The target is 4a-hydroxytetrahydrobiopterin dehydratase from Deinococcus.

Target sequence: MSRRRLTPDEIAAQLPEAWTAHDTWLERTLTFPTYRAGLECAVRIAEHAEAVDHHPDLLLGYRVLTVRYTTHDRGGVTSHDVAGAAFVNGLLGAAG

Starting nanobody, numbered sequentially rather than by an antibody scheme: EVQLVESGGGLVQAGGSLRLSCVASGIEVEDDALAWYRQPPGNERDWVATIHKERTFYADSVKGRFTVSRDNAKNTLYLQMNSLEPEDTATYYCWDYGSEIWGQGTLVTVSS

Predicted complex (target, then binder):
Amino acid sequence: MSRRRLTPDEIAAQLPEAWTAHDTWLERTLTFPTYRAGLECAVRIAEHAEAVDHHPDLLLGYRVLTVRYTTHDRGGVTSHDVAGAAFVNGLLGAAG
Amino acid sequence: EVQLVESGGGLVQAGGSLRLSCVASGIEVEDDALAWYRQPPGNERDWVATIHKERTFYADSVKGRFTVSRDNAKNTLYLQMNSLEPEDTATYYCWDYGSEIWGQGTLVTVSS
Repeated sequence: MSRRRLTPDEIAAQLPEAWTAHDTWLERTLTFPTYRAGLECAVRIAEHAEAVDHHPDLLLGYRVLTVRYTTHDRGGVTSHDVAGAAFVNGLLGAAG
Repeated sequence: EVQLVESGGGLVQAGGSLRLSCVASGIEVEDDALAWYRQPPGNERDWVATIHKERTFYADSVKGRFTVSRDNAKNTLYLQMNSLEPEDTATYYCWDYGSEIWGQGTLVTVSS
């Protein structure tokens, strides 16, 4: 099975809690009690991304972290992006 | 054809242990990044653990209790689950990043 773009209906069926689906990317904005906590979360996400060779865009603002998953060479959302979104939710645990 | 077949699920009492297996065909487990996800009844699929080469990653909720590993000769991914809690009740799936294939899942029920 090659890396296939998901349809809007397929995305809606699999979209993890607290994520927003845009035309070509999935996005979640996380908030933190400190700037450092956001940085540490970003590092954890990046370390895993290096291991699995699928990287989100990370925007670290003041006590917020915006995470965007897209599959650039497919111009849209694939199963890797949905798996990444679920990974971020699991990284945050039940409190997330 | 790529296939991932999970097994080892069952009913276990809180505090108990289980080992799940995911037998792969059509890929080499030593080459790919592989992960365990779980789906609690009525909830979304959550990430549990990832393994790639020597690197392992764990969700905070399972760290210290679960261990992901593989046996390259048997082309099999494992999840050793210790100190099980009722909150670990879920269908457990293996996921192959390289082929984007899920297994069929194996149900783990942890009773109090």

Nothing here comes from an experiment: all structures and effects on binding are computed predictions.

## Round 1: E100→R

In the binder's CDR3, E100 forms a salt bridge with target R3 and a hydrogen bond with target H80, resting against both. What does E100→R do?

Prediction: It is expected to reduce affinity. Arginine keeps the bond to H80 but brings a positive charge next to R3, and repulsion is the likely cost. Binder Y97 also loses its backbone hydrogen bond to H80. The starting nanobody remains the current lead.

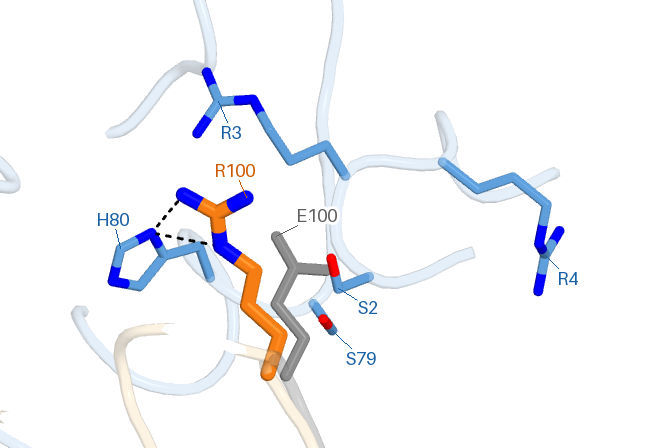
E100→R near target R3, S79 and H80, with the old side chain gray, the new one orange and target residues blue. In every panel, a dashed line is a polar contact in that particular model; only those that persist from model to model count as bonds in the text.

## Round 2: A33→L

Binder A33, in CDR1, sits against target V52. How does A33→L fare?

Prediction: It is far inferior by the score and is dropped. No reliable binding arrangement emerges, possibly because leucine is too large for the space beside V52.

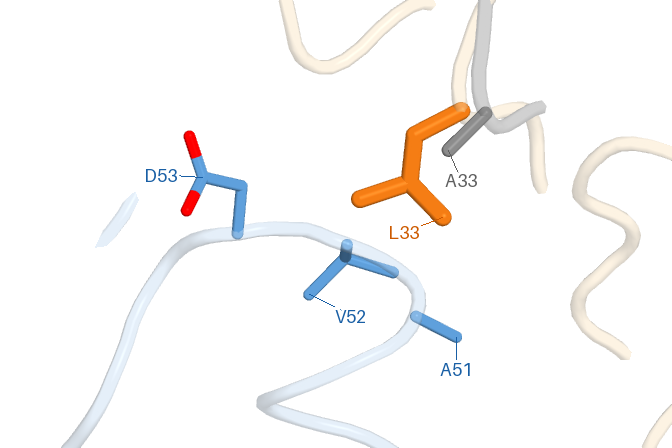
A33→L overlaid on the earlier pose, beside target A51, V52 and D53.

## Round 3: I101→V

I101 in CDR3 only grazes target M1. What follows from I101→V?

Prediction: Affinity is expected to stay about the same, and the current lead stands. Valine has no lasting target contact, and binder Y97 stops packing against target H80. Neither loss appears to matter much.

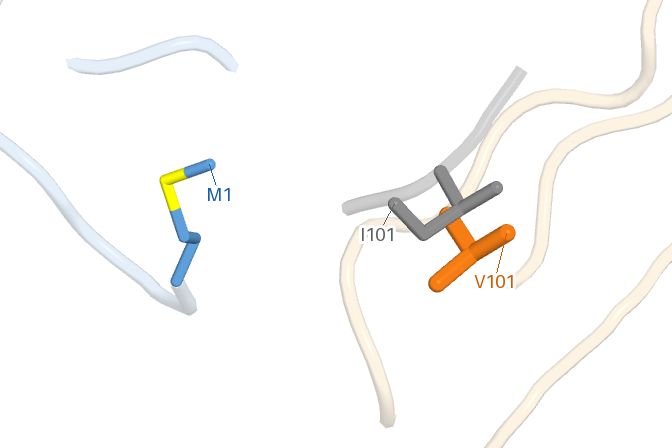
I101→V with target M1.

## Round 4: T50→R

T50 in CDR2 lies against H48, on a target helix, and hydrogen-bonds to it. What is the effect of T50→R?

Prediction: The predicted effect is strongly negative, so threonine stays. The model cannot place this variant with confidence. A long, charged side chain probably fits poorly where a small polar one meets H48.

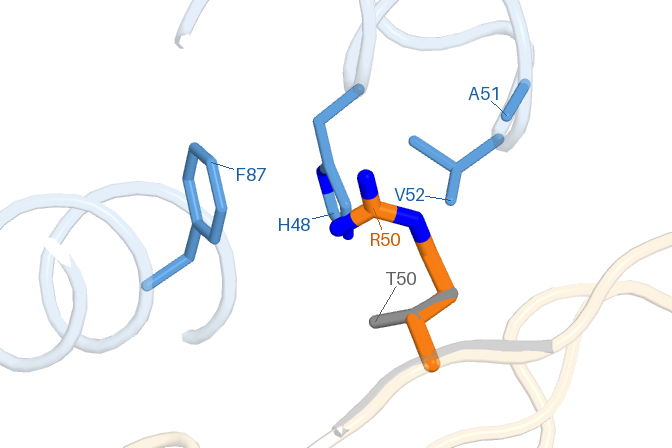
T50→R superimposed on the earlier pose, with target H48, A51, V52 and F87.

## Round 5: Y97→F

Y97 in CDR3 presses against target V52 and H80, and its backbone hydrogen-bonds to H80. What happens with Y97→F?

Prediction: It is expected to hurt badly and is rejected. The complex becomes uncertain although only a hydroxyl is removed. The contacts do not explain this, since the bond to H80 uses the backbone.

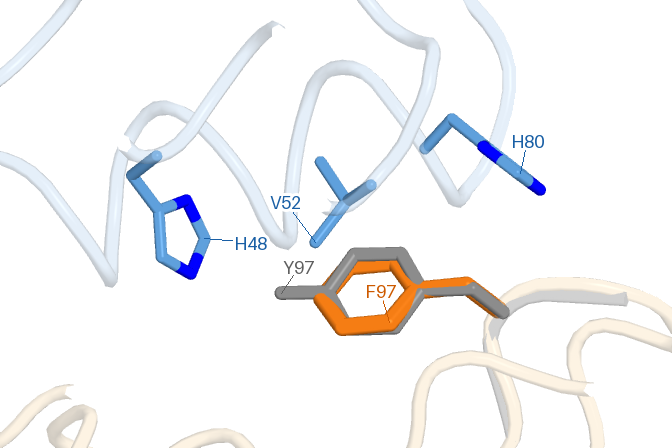
Y97→F placed on the earlier pose, among target H48, V52 and H80.

## Round 6: Y58→H

Y58 in CDR2 brushes target R44. Does Y58→H change anything?

Prediction: The predicted effect is roughly neutral, and tyrosine is retained. Histidine meets R44 just as lightly, suggesting that this side chain contributes little to the interface.

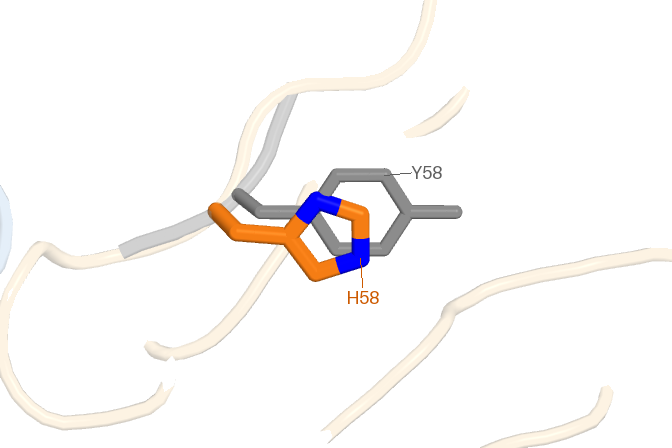
Y58→H, with no target residue near enough to draw.

## Round 7: H52→K

H52 in CDR2 hydrogen-bonds to the backbone of target A51. How does H52→K compare with the current lead?

Prediction: It is expected to reduce affinity sharply and is discarded. No dependable pose is found. Lysine can donate hydrogen bonds, but its flexible chain may not reproduce the geometry of the histidine ring.

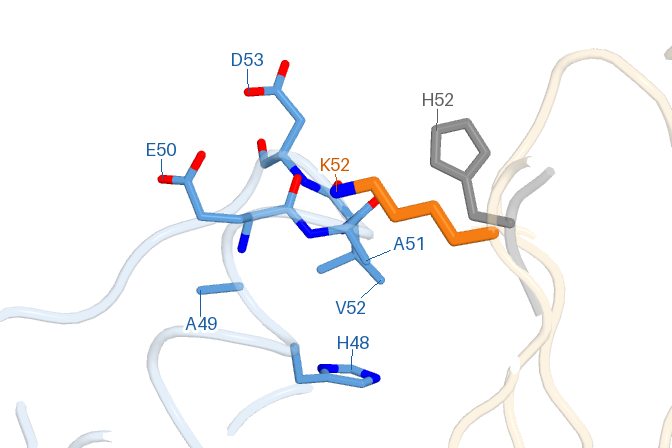
H52→K overlaid on the earlier pose, along target H48 to D53.

## Round 8: H52→M

Binder H52 still has its bond to the target A51 backbone. What about H52→M?

Prediction: Methionine is far inferior by the score, so histidine stays. The binder's placement is again uncertain. Since an uncharged replacement also fares poorly, the likely need is a compact ring with a well-aimed hydrogen bond.

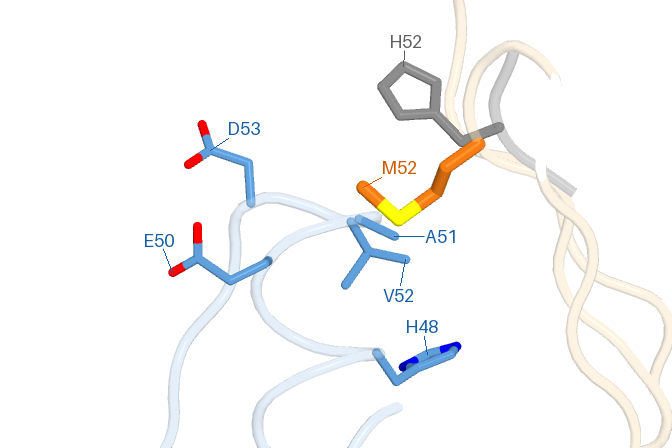
H52→M set on the earlier pose, near target H48, A51 and V52.

## Round 9: T56→K

T56 in CDR2 makes no consistent contact with the target. What does T56→K bring?

Prediction: It is expected to enhance affinity, and this variant becomes the current lead. Lysine makes no consistent contact either, so the contacts leave the gain unexplained.

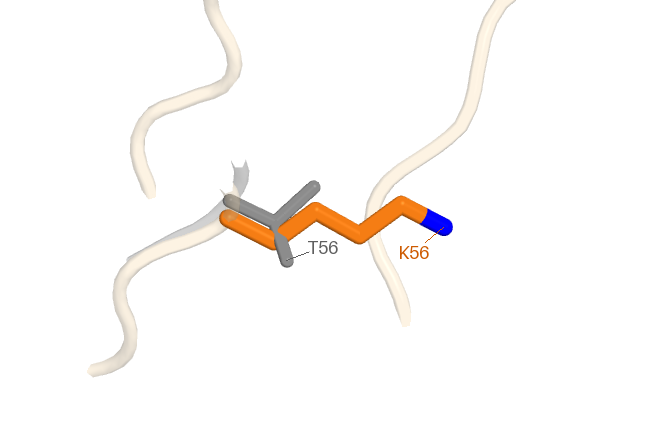
T56→K, with no target residue within drawing range.

## Round 10: R55→Y

In the current lead, which now carries K56, CDR2 residue R55 skims target E47, E50 and A51. How does R55→Y turn out?

Prediction: The substitution is expected to hurt greatly and is not kept. Tyrosine finds no stable contact. Binder E44 loses a hydrogen bond to the target E17 backbone, while binder A59 comes against target G90. Arginine's charge may complement the acidic E47 and E50 even with little direct contact.

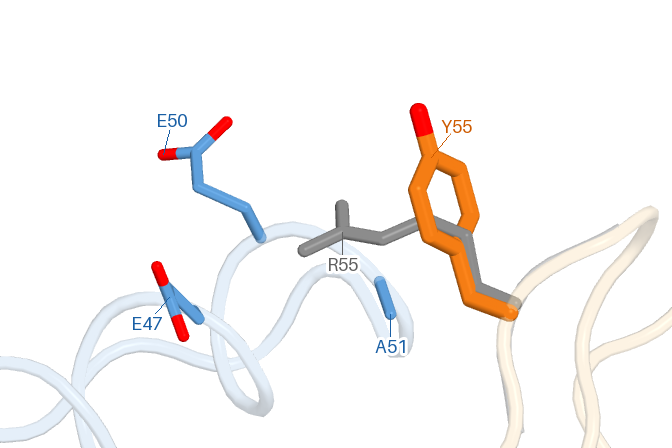
R55→Y with target E47, E50 and A51.

## Round 11: T50→Y

Binder T50 touches target H48 and shares a hydrogen bond with it. What results from T50→Y?

Prediction: A large drop in affinity is expected, and the current lead is unchanged. The model settles on no convincing complex. Tyrosine and arginine are both much bigger than threonine, which points to limited room.

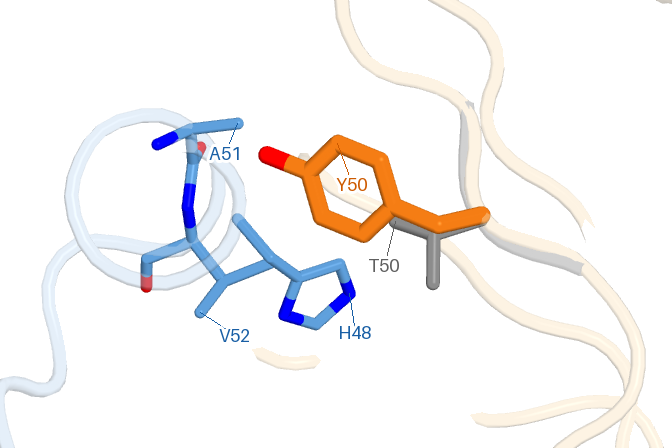
T50→Y superimposed on the earlier pose, beside target H48, A51 and V52.

## Round 12: Y97→Q

Binder Y97 contacts target V52 and H80, bonding to the latter through its backbone. How does Y97→Q perform?

Prediction: By the score it is far inferior, and it is set aside. Glutamine still touches both residues and hydrogen-bonds to the V52 backbone, but the bond to H80 disappears. Elsewhere, binder E100 gains a hydrogen bond to target S79, and binder E44 parts from target E17. The new bonds apparently cannot replace tyrosine's particular fit.

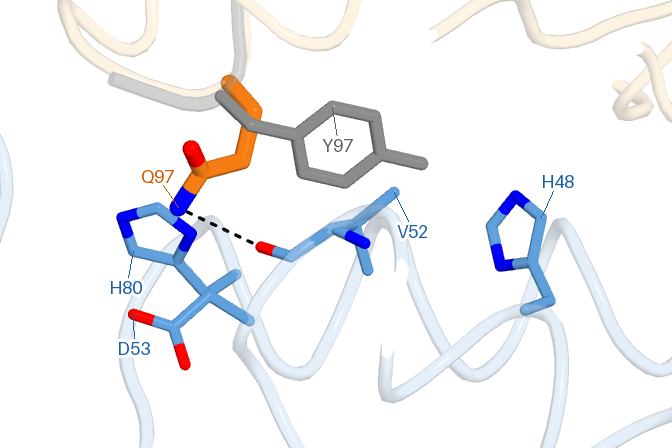
Y97→Q among target H48, V52, D53 and H80.

## Round 13: S99→G

S99 in CDR3 makes only glancing contact with target S2. Does S99→G matter?

Prediction: The two designs are about level by the score, so serine stays. Glycine has no persistent target contact, and the lost touch was probably worth little.

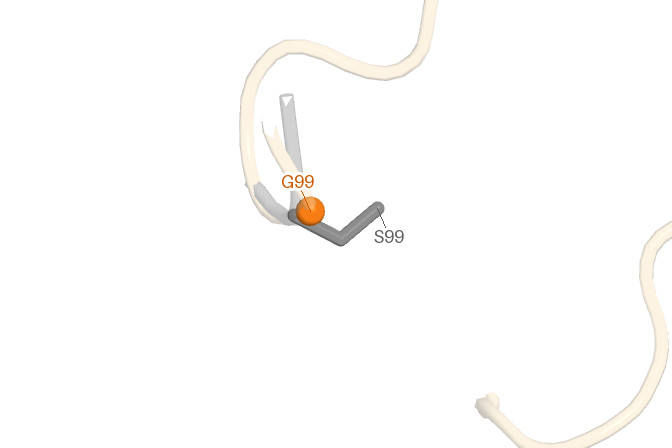
S99→G, with no target residue close enough to show.

## Round 14: Y97→V

Binder Y97 retains its packing against target V52 and H80 and its backbone bond to H80. What does Y97→V do?

Prediction: The predicted effect is heavily negative, and tyrosine is kept. No trustworthy pose results. Together with phenylalanine and glutamine, valine suggests that this site needs the whole tyrosine, both ring and hydroxyl.

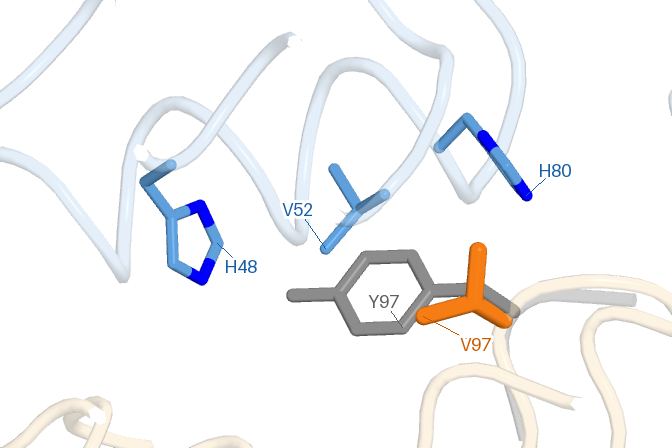
Y97→V overlaid on the earlier pose, with target H48, V52 and H80.

## Round 15: F57→P

F57 in CDR2 lies across the target helix at E47, H48 and A51. What comes of F57→P?

Prediction: It is expected to hurt severely and is rejected. The binder can no longer be placed reliably. Proline removes a broad aromatic surface and may also distort the binder's backbone.

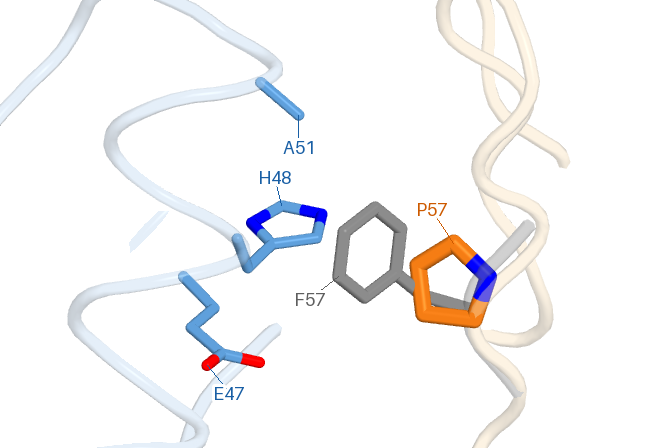
F57→P placed on the earlier pose, next to target E47, H48 and A51.

## Round 16: S99→H

Binder S99 just reaches target S2. What is the effect of S99→H?

Prediction: It is expected neither to help nor to hurt appreciably, and the current lead holds. Histidine touches S2 only faintly too. With glycine also tolerated, side-chain size seems unimportant here.

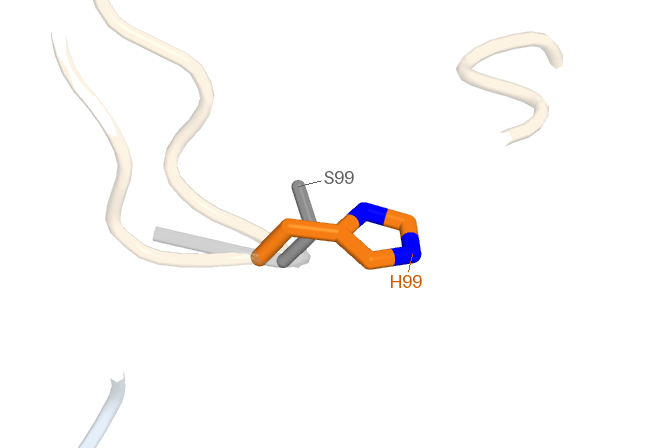
S99→H, with no target residue near enough to appear.

## Round 17: E100→D

Binder E100 rests against target S2, R3 and H80, with a salt bridge to R3 and hydrogen bonds to H80 and the R3 backbone. How does E100→D fare?

Prediction: It is expected to enhance affinity and joins the current lead. Aspartate stays against S2 and H80, keeps the R3 backbone bond and hydrogen-bonds to target S79 instead of H80. The salt bridge is lost, as is one between binder D60 and target R44. Target G90 gains packing from binder A59 and a backbone-to-backbone hydrogen bond with D60. The shorter acid may let the binder seat itself more favorably.

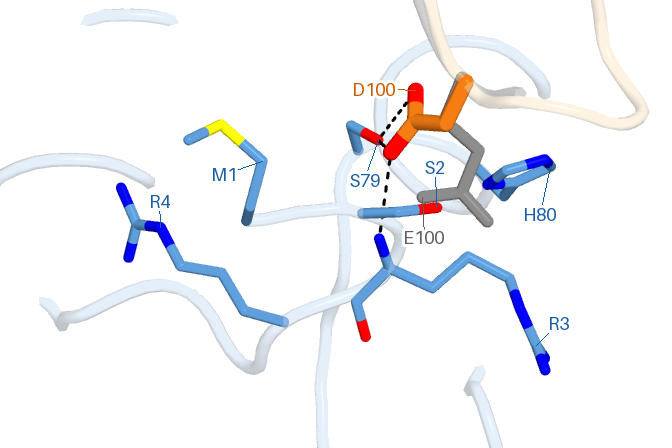
E100→D with target S2, R3, S79 and H80.

## The resulting design

The best design overall carries T56→K and E100→D. It is far superior to the starting nanobody by the score, and its interface is predicted with confidence.

Final sequence: EVQLVESGGGLVQAGGSLRLSCVASGIEVEDDALAWYRQPPGNERDWVATIHKERKFYADSVKGRFTVSRDNAKNTLYLQMNSLEPEDTATYYCWDYGSDIWGQGTLVTVSS

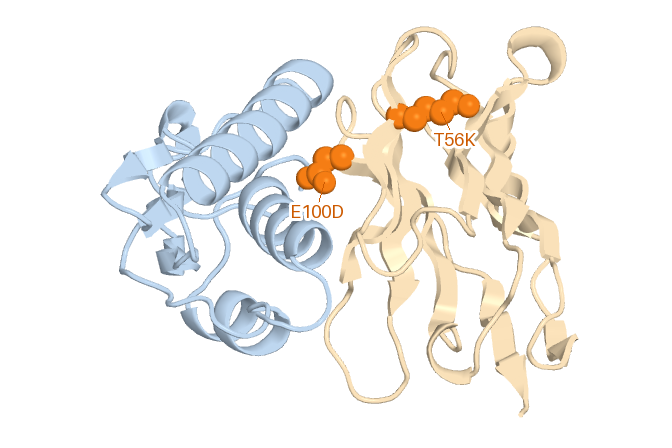
The final complex, with the target pale blue, the binder pale orange and the side chains from T56→K and E100→D as orange spheres.

## What this target wants

Against the target helix bearing E47, H48, A51 and V52, the predictions favor a binder with small side chains at A33 and T50, a hydrogen-bonding ring at H52 and an aromatic face at F57. They also favor keeping binder R55 near the target's acidic residues, and lysine at binder position 56 for reasons the contacts do not reveal.

Around target S79, H80 and the N-terminal loop, they favor tyrosine at binder position 97 and an acid at 100, preferably aspartate. Binder Y37, W47 and W95 cover the target helix from H80 to L91, though no substitution tests them. Binder positions 58, 99 and 101 tolerate the changes tried.

The predictions argue against bulk at binder positions 33 and 50, proline at 57, positive charge at 100, and replacing H52 or Y97, even when the change is as small as losing tyrosine's hydroxyl.